Designing a nanobody against UPF0235 protein BWX66_01498

The target is the bacterial UPF0235 protein BWX66_01498.

Target sequence: MSWIEQRNDGVVVLISVRPRASRSAVTGISGGRLRVEVNSAPQDGEATRQALETLAKAVGAKASDATLLQGATNRHKVVFIAGVQVDECKKRLGID

Starting nanobody, numbered sequentially along the chain: EVQLVESGGGLVQAGGSLRLSCVASGIIISTANLAWYRQPPGNERDWVATISNRVTLYADSVKGRFTVSRDNAKNTLYLQMNSLEPEDTATYYCWDQLHSIWGQGTLVTVSS

A model of the two together, with the target as the first chain:
């Protein structure tokens, strides 16, 4: 399964969240998932919130346009981002 | 204060139907990103369905049998479960994305 696929007016992105990083950033693809680093601790939902915000910003969307589809309790998450296209996301992320 | 309260769980025979409710306070259901998860006995919490303004999506194992919906007037999220199977036995939870909060869950037991 591709790490990003078009769905309706948005994209579905497979991500892996790494908490306790020195910064919040999208850092590449590993294991078929887009790696999203966040500087929060892994518990209490803050890492998820920061990951969705970081991902949305990186692809030119608002945090409110990101919906967590799967992985509320898992570092491996599935995210829908409304209002963006696969090709534009790849271009903004610098990933072919 | 944001709270989610699930109800409607119970014992049902295979092939039966059940509707779960998740009543919200402190958030507006019509604009929230919400999900149903379930935890089968002795297992991890699994994703069931997600609903937002832009997307409704179901796990493959429940697609075509379960329907998520909202009643904005009652600020309530529903999960209609049809054609229930013993593997649907679990504690069902609703989850609010913005606040990352869970309800306390409602137990569904499907007997063969």
């Amino acid at each position: 399964m591709s790490w990003i696929e078009q769905r309706n007016d948005g994209v579905v992105v497979l991500i892996s969240v790494r908490p306790r990083a020195s910064r919040s950033a999208v850092t590449g693809i590993s294991g078929g998932r887009l790696r999203v680093e966040v500087n929060s601790a892994p518990q209490d939902g803050e890492a998820t919130r920061q990951a969705l915000e970081t991902l949305a910003k990186a692809v030119g969307a608002k945090a409110s346009d990101a919906t967590l589809l799967q992985g509320a309790t898992n570092r491996h998450k599935v995210v829908f981002i409304a209002g963006v296209q696969v090709d534009e996301c790849k271009k903004r992320l610098g990933i072919d | 204060e944001v709270q989610l309260v699930e109800s409607g769980g119970g014992l049902v025979q295979a092939g039966g139907s059940l509707r779960l409710s998740c009543v919200a306070s402190g958030i507006i259901i019509s604009t929230a990103n919400l999900a149903w998860y379930r935890q089968p006995p002795g297992n991890e919490r699994d994703w069931v369905a997600t609903i937002s303004n832009r997307v409704t999506l179901y796990a493959d194992s429940v697609k075509g049998r379960f329907t998520v919906s909202r009643d904005n007037a009652k600020n309530t999220l529903y999960l209609q479960m049809n054609s229930l199977e013993p593997e649907d036995t679990a504690t069902y939870y609703c989850w609010d994305q913005l606040h990352s909060i869970w309800g306390q869950g409602t137990l569904v037991t499907v007997s063969s």

All structures and binding effects here are computed, and none is measured by experiment.

Trial 1. Problem: Nanobody Ser100, in CDR3, only grazes target Gly45. What does changing serine 100 to aspartate do? Solution: Predicted binding is weaker, so the starting design remains the baseline. Asp100 rests against Gly45, but nanobody Tyr37 loses its hydrogen bond to the target's Ala72 backbone, which may outweigh that gain.

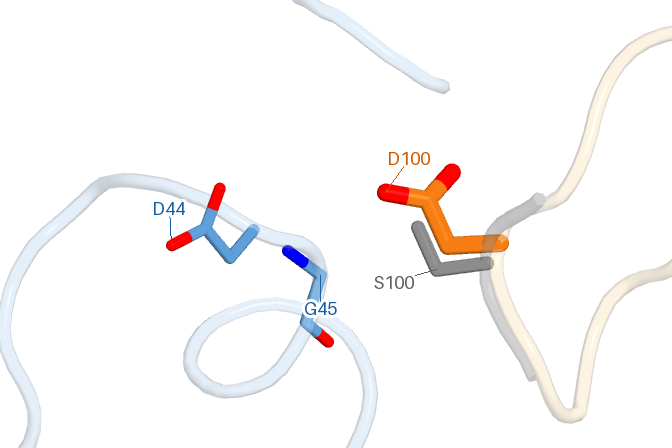
Serine 100 to aspartate, with the old side chain gray, the new one orange, and target Asp44 and Gly45 blue. The close-ups each come from a single predicted structure, whose polar contacts are dashed; only those that persist from model to model count as bonds in the text.

Trial 2. Problem: In CDR2, Val55 lies against target Thr67 and Phe80. How does valine 55 to leucine fare? Solution: Predicted binding is about the same, and the baseline stands. Leu55 keeps only the Phe80 contact, suggesting that either branched hydrophobic side chain can serve.

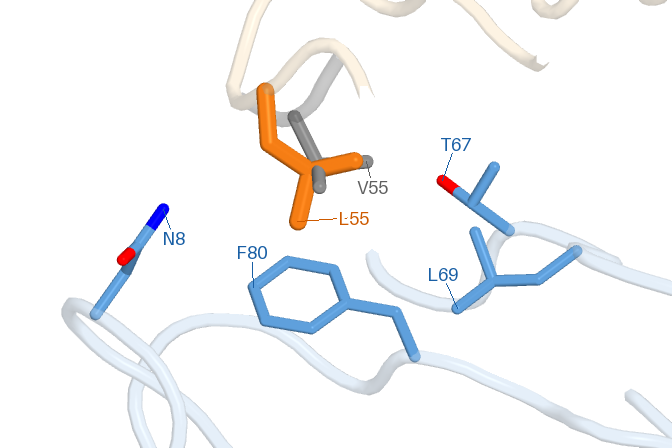
Valine 55 to leucine, near target Thr67 and Phe80.

Trial 3. Problem: Nanobody Thr50 touches target Leu69 and hydrogen-bonds to its backbone, Leu57 meets target Arg7 and Leu69, and Trp95 meets target Leu68 and Ala72. What follows from threonine 50 to methionine, leucine 57 to glutamate and tryptophan 95 to aspartate? Solution: The variant is predicted to bind far worse and cannot be placed reliably. Charges facing hydrophobic residues may be costly, but the three effects are not separated.

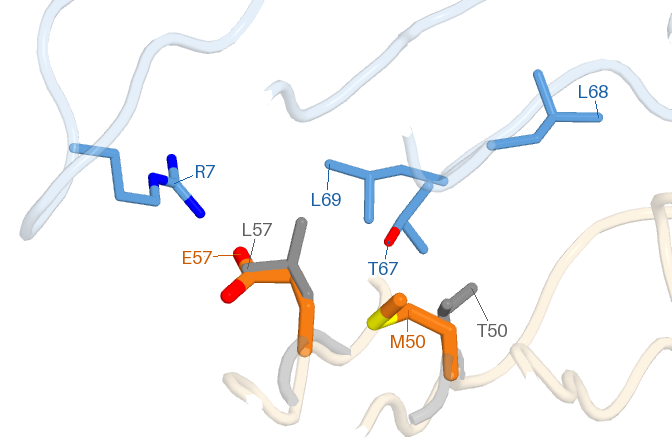
Threonine 50 to methionine and leucine 57 to glutamate, overlaid on the baseline pose near target Arg7 and Leu69.

Trial 4. Problem: Arg54, in CDR2, forms a salt bridge with target Asp9 and touches target Ala82. What about arginine 54 to threonine? Solution: This replacement is predicted to weaken binding. Thr54 scarcely reaches Ala82, and losing the charge pair is a likely cause.

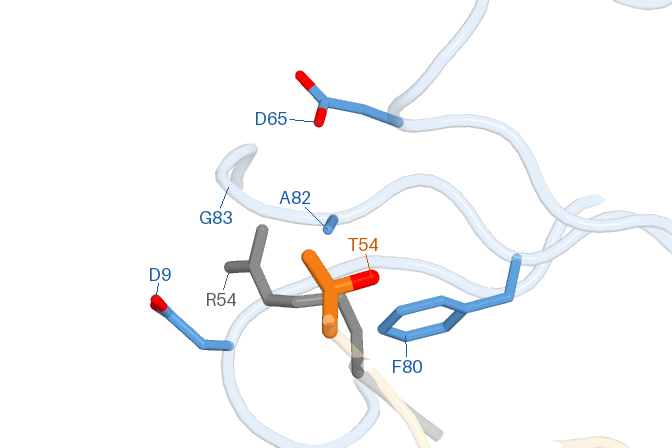
Arginine 54 to threonine, near target Asp9 and Ala82.

Trial 5. Problem: Thr50, in CDR2, sits against target Leu69 and bonds to its backbone. What does threonine 50 to methionine do alone? Solution: Predicted binding is far weaker, with no dependable bound arrangement. The longer side chain may not fit a site that accommodates compact threonine.

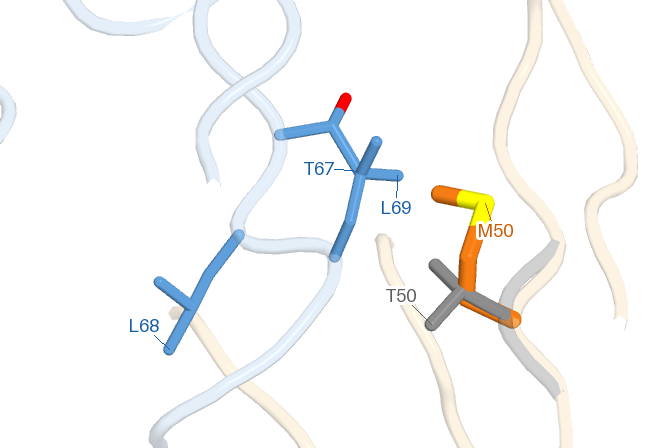
Threonine 50 to methionine, overlaid on the baseline pose near target Thr67, Leu68 and Leu69.

Trial 6. Problem: Leu57, in CDR2, contacts target Arg7 and Leu69. How does leucine 57 to tyrosine compare? Solution: The variant is predicted to bind better and becomes the baseline. Tyr57 has the same partners, so the contacts alone do not explain the gain, though a flat ring may cover them more fully.

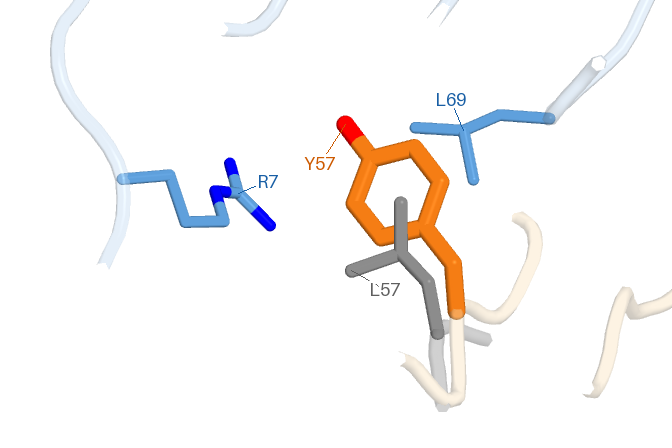
Leucine 57 to tyrosine, near target Arg7 and Leu69.

Trial 7. Problem: Nanobody Thr50 still bonds to the backbone of target Leu69. What comes of threonine 50 to aspartate? Solution: It is predicted to weaken binding greatly, and no trustworthy complex emerges. Burying a carboxylate beside leucine is plausibly costly, though the methionine result suggests that shape matters too.

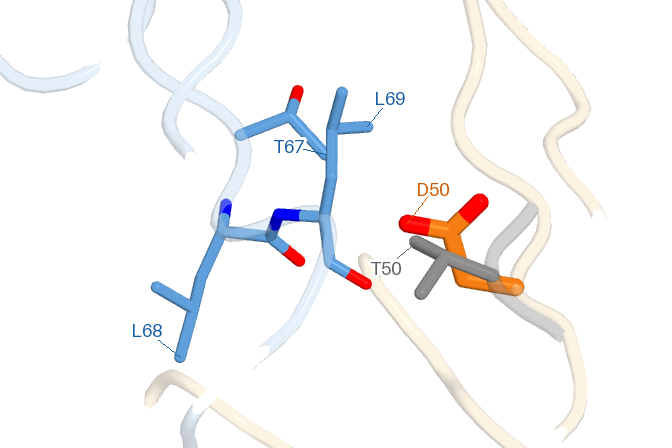
Threonine 50 to aspartate, overlaid on the baseline pose near target Thr67, Leu68 and Leu69.

Trial 8. Problem: Nanobody Arg54 pairs with target Asp9, Tyr57 contacts target Arg7 and Leu69, and Ser100 brushes target Asp44 and Gly45. What happens with arginine 54 to lysine, tyrosine 57 to serine and serine 100 to threonine? Solution: The combination is far inferior by the score, and its placement is uncertain. Losing the ring may contribute, but no replacement can be singled out.

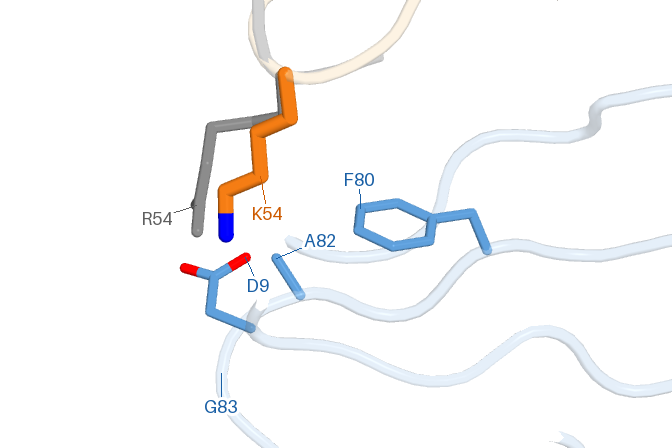
Arginine 54 to lysine, overlaid on the baseline pose near target Asp9 and Ala82.

Trial 9. Problem: Starting from those same contacts, what do arginine 54 to methionine, tyrosine 57 to leucine and serine 100 to histidine do? Solution: Together they are predicted to weaken binding. Met54 touches target Asp65, Phe80 and Ala82, Leu57 retains only target Leu69, and His100 meets target Asp44 and Gly45. The added contacts apparently do not make up for the missing salt bridge and tyrosine ring.

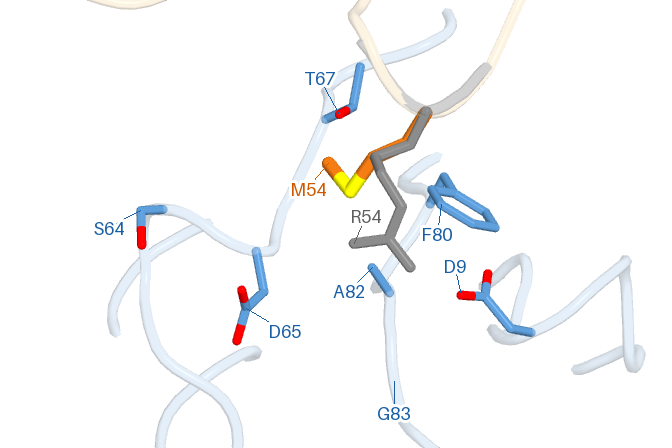
Arginine 54 to methionine, near target Asp9, Asp65, Phe80 and Ala82.

Trial 10. Problem: Nanobody Thr50 and Tyr57 both touch target Leu69, while Ser100 skims target Asp44 and Gly45. How do threonine 50 to aspartate, tyrosine 57 to asparagine and serine 100 to glycine fare? Solution: Predicted binding is far weaker, with no reliable geometry. Asp50, already damaging alone, could be enough to explain this.

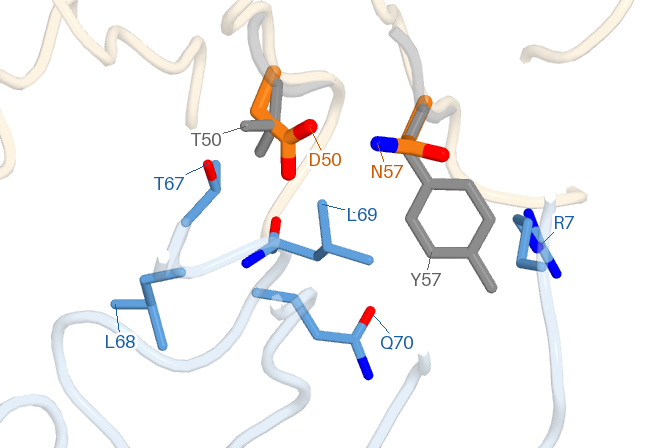
Threonine 50 to aspartate and tyrosine 57 to asparagine, overlaid on the baseline pose near target Arg7 and Leu69.

Trial 11. Problem: Nanobody Thr50 meets target Leu69, and in CDR3, Trp95 covers target Leu68 and Ala72 while Leu98 grazes target Arg49. What about threonine 50 to glutamine, tryptophan 95 to leucine and leucine 98 to aspartate? Solution: This design is predicted to bind far worse, and its contacts cannot be assigned. Crowding at position 50 and reduced bulk at 95 are both possible causes.

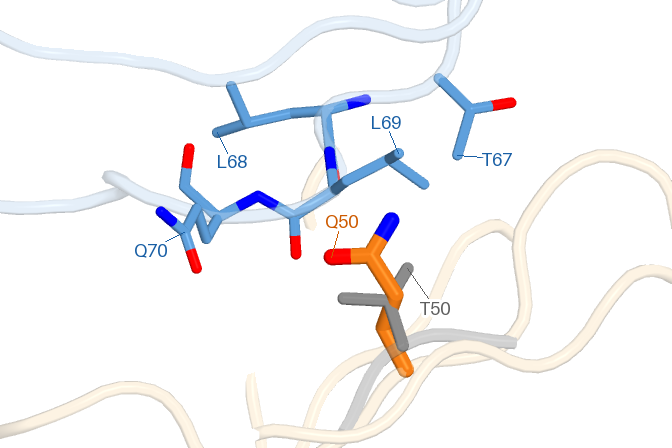
Threonine 50 to glutamine, overlaid on the baseline pose near target Leu69 and Gln70.

Trial 12. Problem: Nanobody Val55 now touches target Thr67, Leu69 and Phe80. What is the effect of valine 55 to alanine? Solution: Predicted binding is much weaker. Ala55 makes no lasting contact, nanobody Thr50 loses its hydrogen bond, and nanobody Tyr57 leaves target Arg7. Hydrophobic bulk here probably helps seat the neighboring residues.

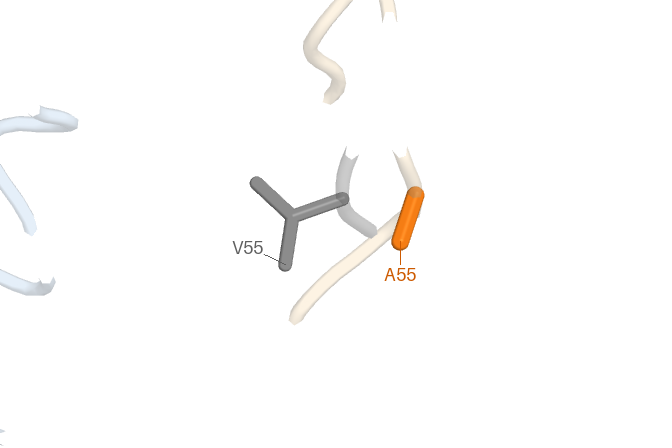
Valine 55 to alanine, with the old nanobody overlaid on the new pose and no target residue near enough to draw.

Trial 13. Problem: Nanobody Thr50 and Arg54 engage target Leu69 and Asp9, respectively, while Gln97, in CDR3, hydrogen-bonds to the target backbone at Ala66 and Leu68. What follows from threonine 50 to aspartate, arginine 54 to serine and glutamine 97 to asparagine? Solution: The result is far inferior by the score, without a credible bound position. Asp50 could account for that, leaving the effect of the shorter Asn97 unknown.

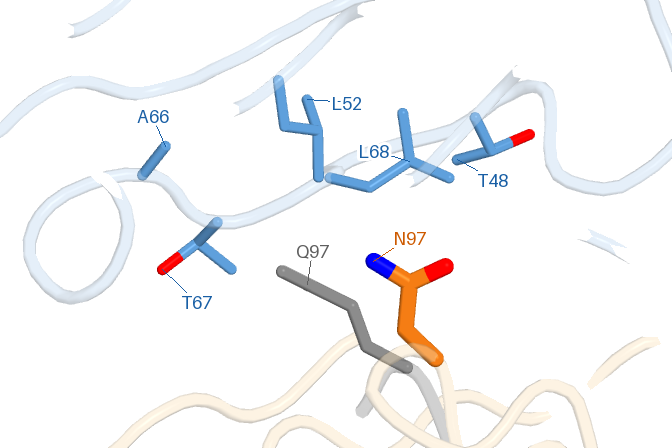
Glutamine 97 to asparagine, overlaid on the baseline pose near target Leu52, Ala66 and Leu68.

Trial 14. Problem: Nanobody Ser100 lightly touches target Asp44 and Gly45. What does serine 100 to arginine do? Solution: The variant is predicted to bind worse. Arg100 bonds to the Asp44 backbone and forms a salt bridge with target Glu46, but lies near the like charge of target Arg49, and nanobody Gln97 loses target Leu52. Since aspartate also fares worse, this mixed-charge patch may suit a small, neutral residue.

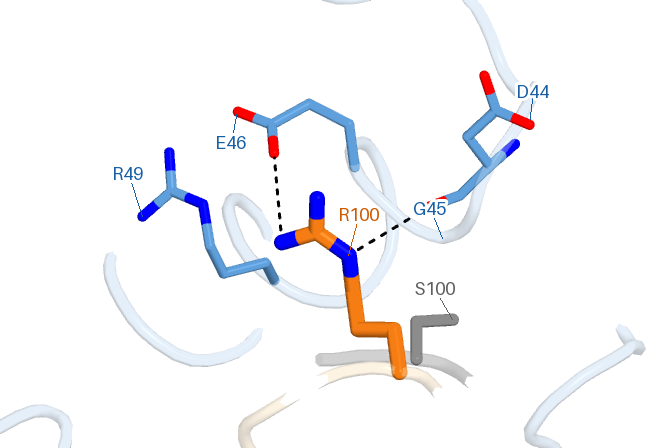
Serine 100 to arginine, near target Asp44, Glu46 and Arg49.

Trial 15. Problem: In CDR2, Ser52 grazes target Thr67, Val55 touches target Thr67, Leu69 and Phe80, and Tyr57 meets target Arg7 and Leu69. How do serine 52 to asparagine, valine 55 to leucine and tyrosine 57 to phenylalanine fare? Solution: They are predicted to strengthen binding greatly, and all three enter the baseline. Asn52 hydrogen-bonds to Thr67, Leu55 contacts target Asn8 and Phe80, and Phe57 adds Phe80 to its partners, although nanobody Thr50 loses its hydrogen bond. The new bond and the packing around Phe80 may both contribute.

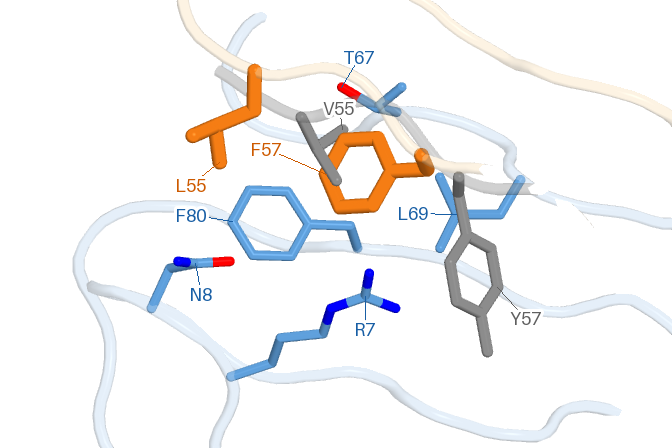
Tyrosine 57 to phenylalanine and valine 55 to leucine, near target Arg7, Asn8, Leu69 and Phe80.

Trial 16. Problem: Nanobody Phe57 lies against target Arg7, Leu69 and Phe80. What about phenylalanine 57 to tryptophan? Solution: Predicted binding is essentially unchanged, so Phe57 stays. Trp57 trades Arg7 for target Thr67, and nanobody Thr50 regains its hydrogen bond. The site seems to accept either ring.

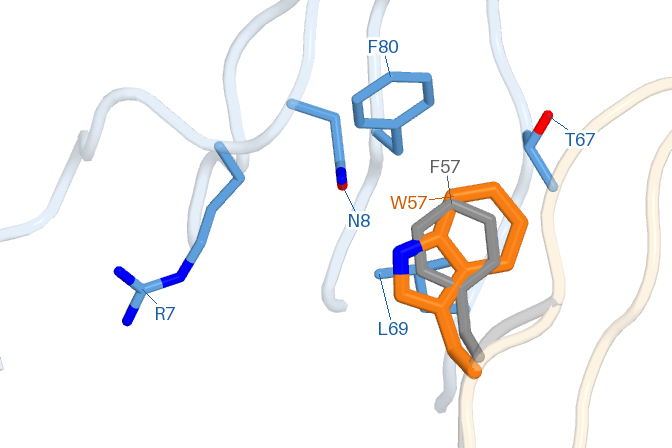
Phenylalanine 57 to tryptophan, near target Arg7, Thr67, Leu69 and Phe80.

Trial 17. Problem: Nanobody Asn52 hydrogen-bonds to target Thr67. What comes of asparagine 52 to valine? Solution: The variant is predicted to bind far worse. Val52 touches target Thr67 and Phe80, but its side chain cannot hydrogen-bond. Nanobody Thr50 recovers its bond, yet Asn33 loses its bond to target Ala66 and Arg54 its salt bridge to target Asp9. Asparagine probably helps align this wider polar network.

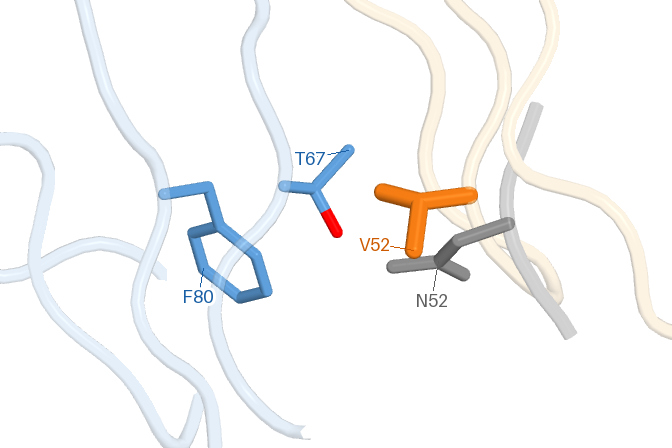
Asparagine 52 to valine, near target Thr67 and Phe80.

The best design overall comes from trial 15 and is predicted to bind far better than the start. It carries serine 52 to asparagine, valine 55 to leucine and leucine 57 to phenylalanine.

Final sequence: EVQLVESGGGLVQAGGSLRLSCVASGIIISTANLAWYRQPPGNERDWVATINNRLTFYADSVKGRFTVSRDNAKNTLYLQMNSLEPEDTATYYCWDQLHSIWGQGTLVTVSS

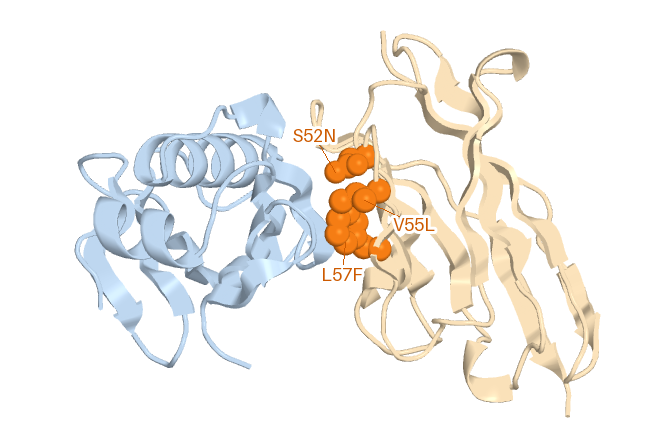
The final complex, with the target pale blue, the nanobody pale orange, and side chains that differ from the start as orange spheres.

The predictions favor a binder that hydrogen-bonds along the target strand from Ala66 to Gln70 and covers target Leu69 and Phe80. In CDR2, they favor compact threonine at 50, hydrogen-bonding asparagine at 52, arginine at 54 to reach target Asp9, valine or leucine at 55, and an aromatic ring at 57. Thr50 lacks its hydrogen bond in the best design, so its fit may matter more than that bond.

Nanobody Asn33, Tyr37, Trp47 and Gln97 bond to the target backbone, while Trp95 and Trp102 pack around target Ala72, though none of these is tested alone. The predictions argue against methionine or aspartate at 50, valine at 52, giving up the salt bridge at 54, shrinking 55 to alanine, and placing either charge at 100.